# Design review: a nanobody against a Xanthomonas Imm1 family immunity protein

The target is an Imm1 family immunity protein from Xanthomonas: MQGNMIKAIEEVRQGAFAKSFDFDVESLDQCLDAVRRMNGGDRTLISFSVDGLSIMVGGGDGQYVVTMESDELIVNVVNSSASGDEFVEITVGGQACEYPDIYVVGLDQVEAALRHRIFNEEGQDVEYEVIPK

Starting nanobody, numbered sequentially along its chain: QVKLEESGGGLVQAGRSLRLSCAASEHISSLVIMGWFRQAPGKERESVAVIMLAQDSRSYADSVKGRFTISRDNAKKTLYLQMNSLKPEDTAVYYCAAKDSLFGPFDSWGQGTQVTVSS

A model of the two together, with the target as the first chain:
Amino acid sequence: MQGNMIKAIEEVRQGAFAKSFDFDVESLDQCLDAVRRMNGGDRTLISFSVDGLSIMVGGGDGQYVVTMESDELIVNVVNSSASGDEFVEITVGGQACEYPDIYVVGLDQVEAALRHRIFNEEGQDVEYEVIPK
Amino acid sequence: QVKLEESGGGLVQAGRSLRLSCAASEHISSLVIMGWFRQAPGKERESVAVIMLAQDSRSYADSVKGRFTISRDNAKKTLYLQMNSLKPEDTAVYYCAAKDSLFGPFDSWGQGTQVTVSS
């Protein structure tokens, strides 16, 4: 176990209004169940928090952005296959956001990042961009 | 707590442009999200434009998309809002805001600058 309880907050939108659902998760499978509910429409934002680490997963339906925050760092999951030349529109928290394509990843990359960063388990390689705060 | 100070507001004719500036008292590198908000008389404050600083990710209210542009200059510790094709409906007090976490509320706010668009 990552030593402590993992707190998740899932947002569900109805038009301009949002409801947040707070719950505890104990396993990677539970984290992934929540991510799989994301659809790029009314479910476009979930966060996980454990041991001073906060993880935002935005988007859904095959296109995600993953940003992690600690007291000292911002860490982005990077799509090494992206050209670096384009922007992709991803809805996050009900807001259509323009992201550089290097930050737009698939579900397998989300899984790999959560496995690595929350559960300290080996898995598929994931590329990160680390930015000091 | 970072101090934020807006400038660049004023009276302008519809169809013209203004650029708002927001000077920060400290390095904006410790901030995670900055944005511009506005409040018109008798209305609630609303988000106009938001930038996630680490990703350079930008979002805009539907009413301003294509007309307004958020940008920043890290060296000058300044956030900008370029407002083109202004309409009377854009009349409001504009606020700069920031937060130092992904999920917390905006907890640093400027005093606001008035923008008035005459027809």

Every structure and binding outcome here comes from a computed prediction of the interface, not from a measurement.

## 1. L31I/V32A/L53G

With L31I/V32A/L53G, predicted affinity is lower than for the starting design. Of these binder residues, only V32 in CDR1 has a steady contact, against target I74. Alanine would shorten that hydrophobic contact, and glycine at 53 could loosen CDR2. Both are inferences, since the candidate cannot be placed reliably on the target.

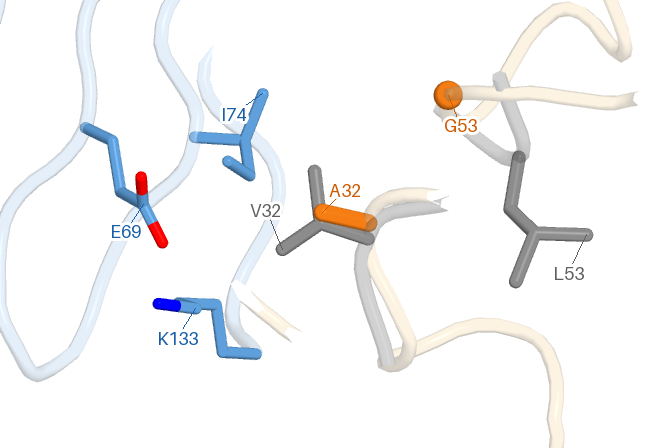
V32A and L53G overlaid on the earlier pose, with old side chains in gray, new ones in orange and target E69, I74 and K133 in blue. These views use one predicted model apiece and draw its polar contacts as dashes; the discussion ignores those that don't recur across predictions.

## 2. V32K/A54T

The V32K/A54T candidate is expected to be a weaker binder than the starting design. Binder V32 and A54, the latter in CDR2, both rest against target I74. A charged lysine and a branched threonine may fit poorly around that nonpolar side chain, but there is no dependable pose to show whether either is responsible.

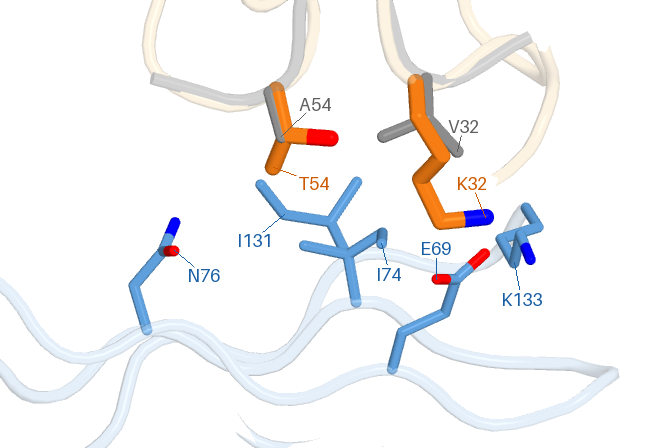
V32K and A54T overlaid on the earlier pose near target E69, I74 and N76.

## 3. S30D/S57R/F103Y

S30D/S57R/F103Y makes predicted binding much weaker than that of the starting design. Beforehand, binder S30 in CDR1 grazes target K133, S57 in CDR2 lies against target Y99, and F103 in CDR3 sits on target S47 and M56. The candidate's placement is uncertain. Arginine may crowd target Y99, or the new tyrosine hydroxyl may be costly to bury.

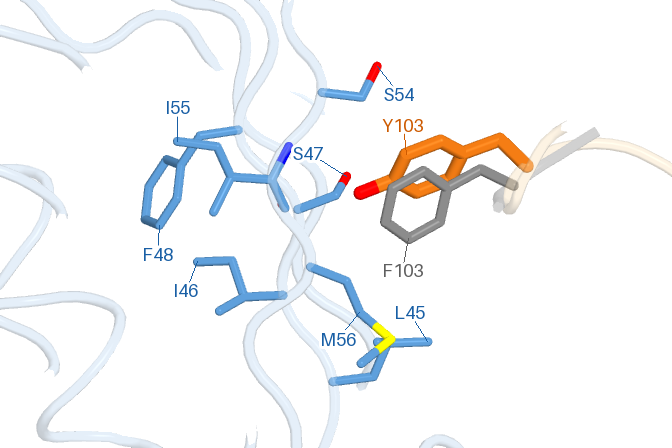
F103Y overlaid on the earlier pose among target residues including L45, S47 and M56.

## 4. S30N

On its own, S30N is disfavored by the calculation relative to the starting design. The binder's serine only brushes target K133, and asparagine is a modestly larger polar replacement, yet no reliable pose emerges. So marginal a contact does not explain the loss.

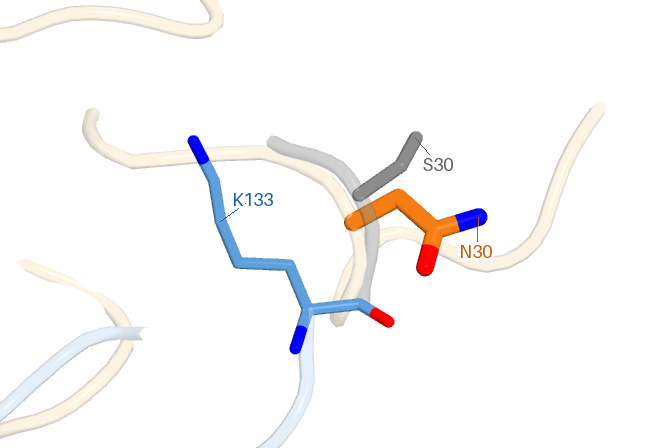
S30N overlaid on the earlier pose beside target K133.

## 5. L102F

L102F, in CDR3, lowers predicted affinity, so the starting design remains the best design so far. Binder L102 fits against target T67 and E69 and has a backbone hydrogen bond to E69. Phenylalanine is also hydrophobic, but its rigid ring may not fit where leucine does. The candidate has no trustworthy pose against which to check this.

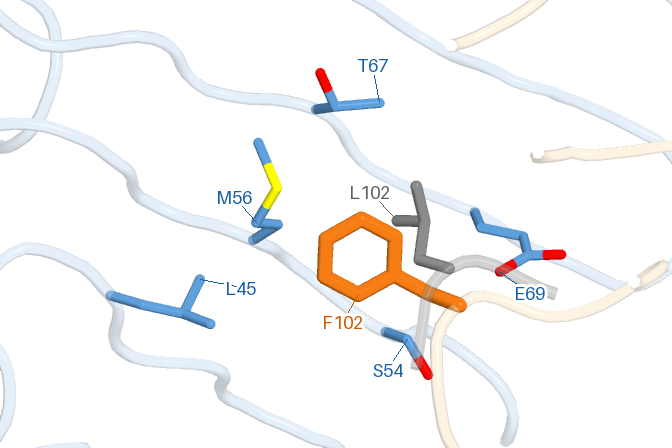
L102F overlaid on the earlier pose near target M56, T67 and E69.

## 6. I33A

Predicted binding is much stronger with I33A, and this candidate becomes the best design so far. Neither isoleucine nor alanine at this CDR1 position makes a steady contact with the target, but the binder shifts its pose. Afterwards, binder A54 only skims target I74, while binder R58 keeps its backbone hydrogen bond to target E98.

Direct contacts at position 33 cannot explain the gain. One possibility is that removing bulk within the nanobody lets its loops settle differently against the target.

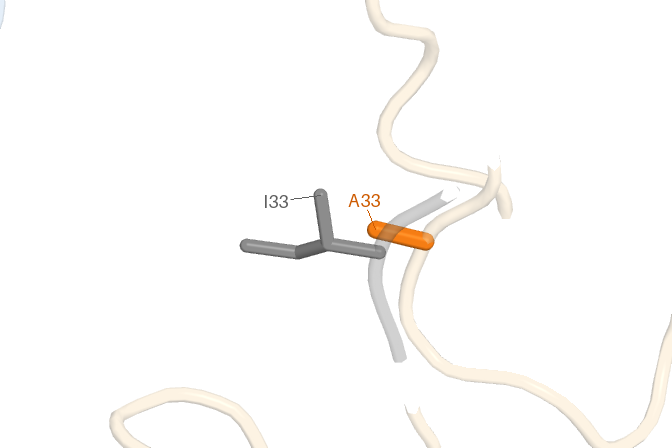
I33A, with no target residue close enough to be drawn.

## 7. R58N/S59Y

Adding R58N/S59Y to the I33A design gives much lower predicted affinity. Before the change, binder R58 pairs its backbone with that of target E98, and binder S59 rests on target C97. The candidate adopts a different pose, in which N58 just reaches target G84 and Y59 lies against target G84 through F87, P100 and I102.

The tyrosine's broad contact apparently does not replace the original CDR2 pairing. Its ring may be too large for the serine's site, although the two substitutions are not separated.

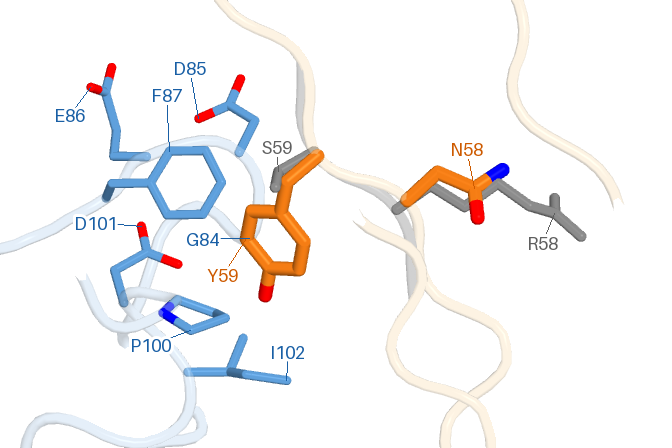
R58N and S59Y, with the old binder overlaid on the new pose, near target G84, F87, P100 and I102.

## 8. A54S/S57A

The calculation strongly favors A54S/S57A over the I33A design, and both substitutions are carried forward. Binder A54 has only glancing contacts, including target I74 and N76, whereas serine at this position forms a hydrogen bond to N76. Binder position 57 stays against target Y99 as either serine or alanine.

The pair plausibly improves the chemical match, putting a polar residue by an amide and a methyl group by an aromatic ring. Neither substitution can take the credit alone.

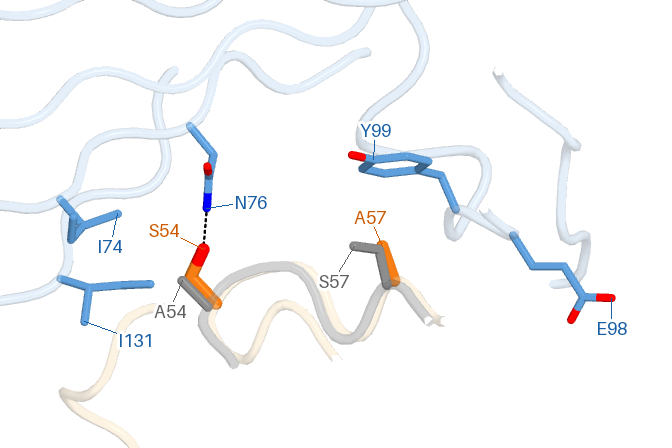
A54S and S57A with target I74, N76, E98, Y99 and I131.

## 9. I28L/D100R

I28L/D100R leaves predicted affinity essentially unchanged, so I33A/A54S/S57A remains the best design so far. Binder position 28 in CDR1 has no steady target contact with either side chain. Position 100 in CDR3 lightly touches target E69 and K133 as either aspartate or arginine. Tolerance of a charge reversal suggests that this peripheral position contributes little.

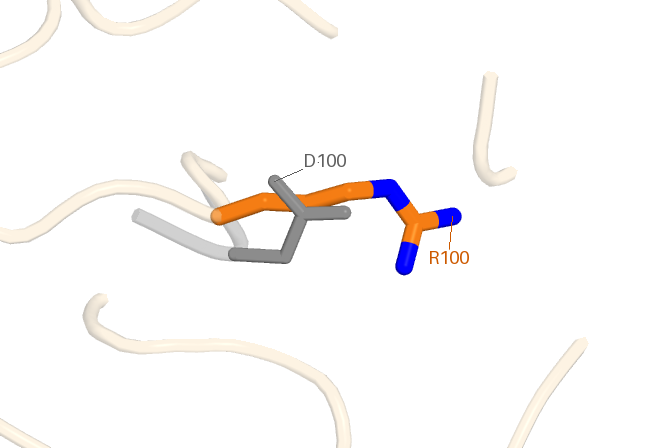
D100R, with no target residue near enough to appear.

## 10. D56W

The single CDR2 substitution D56W is expected to give a much weaker binder than the best design so far. Aspartate grazes target E98 and P100, and tryptophan adds only a faint contact with target F87. These contacts do not account for the size of the loss. The small, charged residue may support the loop's shape, or the indole may remain largely exposed.

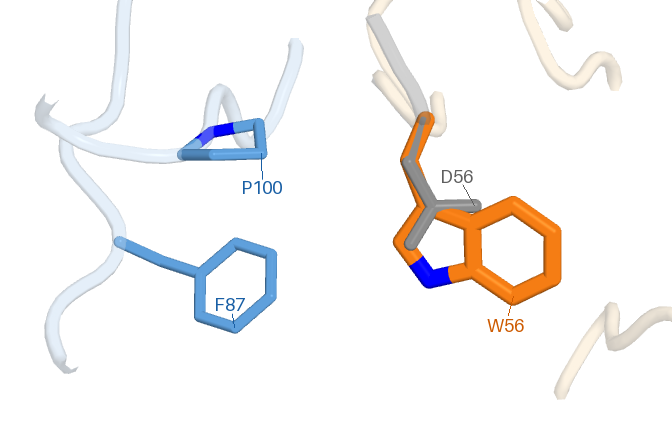
D56W beside target F87 and P100.

## 11. D56Y/L102N/F103N

For D56Y/L102N/F103N, predicted binding is far weaker than for the best design so far. Binder L102 lies against target M56, T67 and E69, with a backbone hydrogen bond to E69, but N102 retains only a slight touch on E69. Binder F103 covers target S47, S54, I55 and M56, while N103 has no lasting contact.

Binder Y56 remains peripheral, and a new salt bridge from binder R58 to target E98 does not rescue the candidate. Lost hydrophobic packing in CDR3 is a likely cause, though the aromatic residue at 56 may also contribute.

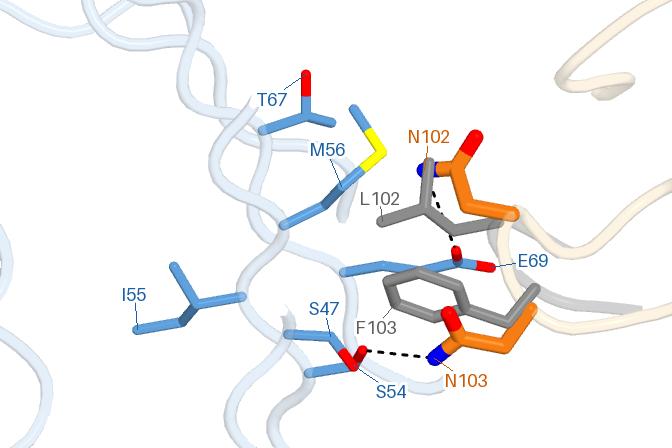
L102N and F103N near target S47, M56, T67 and E69.

## 12. A57R/S59L

A57R/S59L is strongly disfavored by the calculation and is not kept. In the best design so far, binder A57 meets target Y99, and binder S59 sits against target Q95 and C97. The candidate has no dependable pose. These small residues flank the backbone pairing at binder position 58, so larger ones could hold the two chains apart.

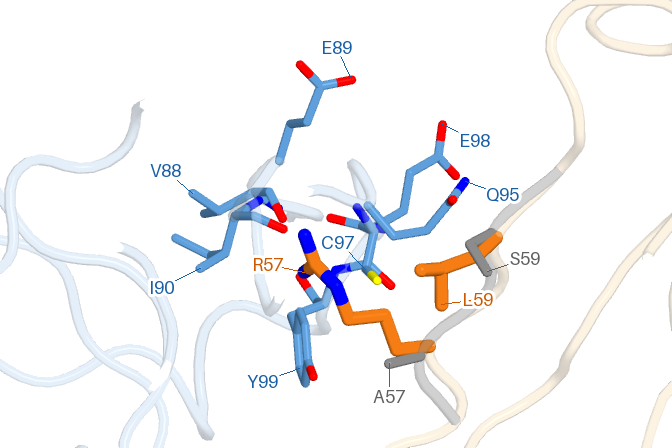
A57R and S59L overlaid on the earlier pose near target Q95, C97, E98 and Y99.

## 13. A57T/F106W

Predicted affinity is much lower with A57T/F106W than with the best design so far. Binder A57 contacts target Y99, whereas F106 in CDR3 has no steady partner on the target. The candidate cannot be positioned with confidence. Even threonine may be too bulky beside Y99, but tryptophan could also disturb CDR3 from within the nanobody.

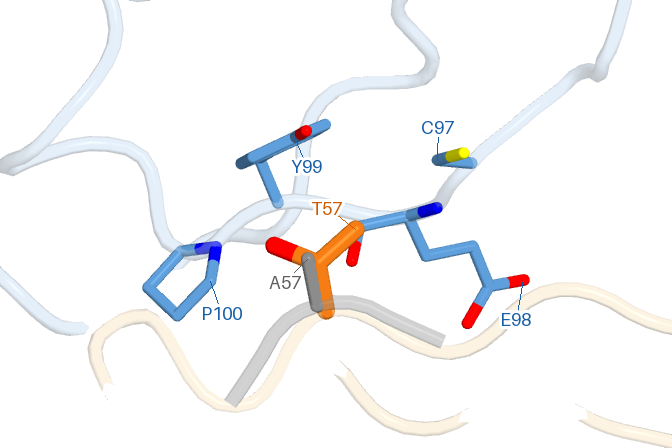
A57T overlaid on the earlier pose beside target C97, E98, Y99 and P100.

## 14. R58Y/F103S

Against the best design so far, R58Y/F103S has much weaker predicted binding. Binder Y58 preserves the backbone hydrogen bond to target E98 and adds packing against target F87 and E98. Serine at binder position 103 gives up the phenylalanine's contacts with target S47, S54, I55 and M56, and only brushes target E11 and L45. The contacts point to the missing phenyl ring as the likelier cause.

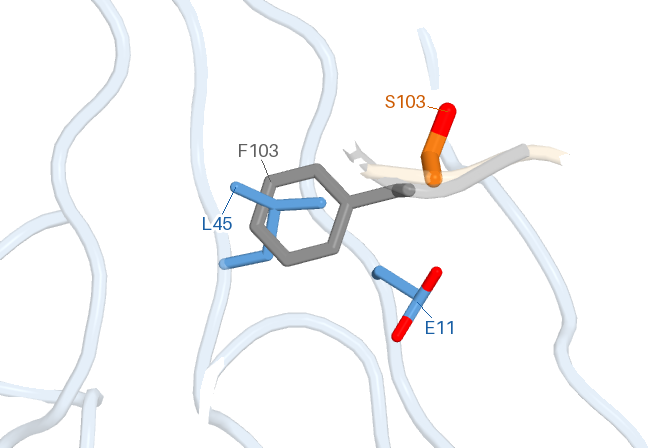
F103S, with the old binder overlaid on the new pose, near target E11 and L45.

## 15. S30N/L53I/R58Y

S30N/L53I/R58Y raises predicted affinity, and all three substitutions join the best design so far. Binder Y58 again keeps the backbone pairing with target E98 while lying against F87 and E98, this time with binder F103 retained. Binder N30 grazes target K133 as serine does, and position 53 still has no steady target contact.

Aromatic packing at 58 is the most visible explanation, but no candidate isolates it. S30N is disfavored alone in the starting design, so it may simply be tolerated here.

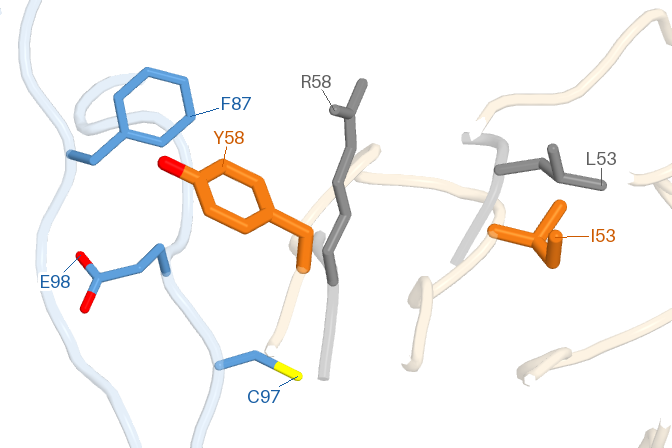
R58Y and L53I with target F87, C97 and E98.

## 16. A57H/F103I

The A57H/F103I candidate is expected to be a far weaker binder than the best design so far, and it is not kept. It takes a different pose. Binder position 57 leaves target Y99, with histidine instead meeting target F87 and hydrogen bonding to E98. Binder position 103 moves from target I9, E11, L45 and S47 to target V65, V66 and T67. Added bulk at 57, loss of the flat ring at 103, or both may drive the rearrangement.

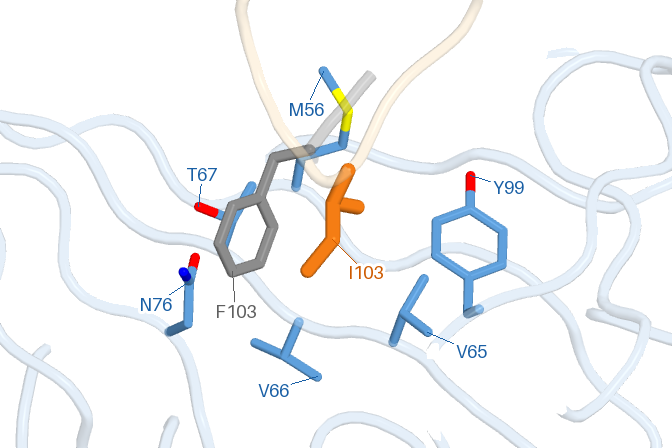
F103I, with the old binder overlaid on the new pose, near target V65, V66 and T67.

## The final design and what the target wants

The best design overall is candidate 15, which carries S30N/I33A/L53I/A54S/S57A/R58Y. Its predicted binding is much stronger than that of the starting design, and its interface is modelled with confidence.

Final sequence: QVKLEESGGGLVQAGRSLRLSCAASEHISNLVAMGWFRQAPGKERESVAVIMISQDAYSYADSVKGRFTISRDNAKKTLYLQMNSLKPEDTAVYYCAAKDSLFGPFDSWGQGTQVTVSS

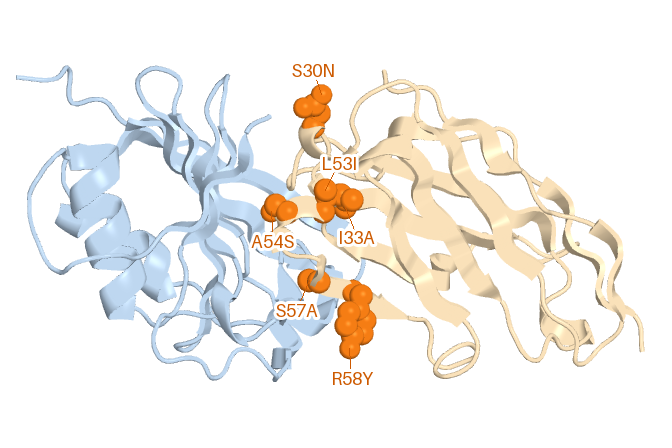
The final complex, with the target in pale blue, the binder in pale orange and side chains that differ from the start as orange spheres.

The predictions favor a CDR2 that lies closely along target Q95 through Y99. Binder Y58 pairs with the backbone of target E98 and rests its ring against F87. Small residues flank it: A57 meets target Y99, and S59 contacts target C97 and hydrogen bonds to the backbone of A96. Binder V50 and M52 add packing against target Q95 and C97, respectively. Binder Q55 hydrogen bonds to target T67 and N76, and binder S54 has a backbone hydrogen bond to N76. Binder positions 50, 52 and 55 are never varied, so their roles rest on the model alone.

In CDR3, the calculation favors leucine at 102, against target L45, M56 and V92, and phenylalanine at 103, against target I9, E11, L45 and S47. Away from direct contact, it favors alanine at binder position 33, the only gain traced to a single substitution.

The clearest substitutions to avoid are D56W and L102F, each disfavored alone. Every candidate that replaces binder F103, or puts something larger than serine at 57 or 59, also has much lower predicted affinity, although each includes other changes. Overall, the predictions favor small side chains around the CDR2 backbone pairing, polar partners for target N76, and well-fitted hydrophobic residues in CDR3.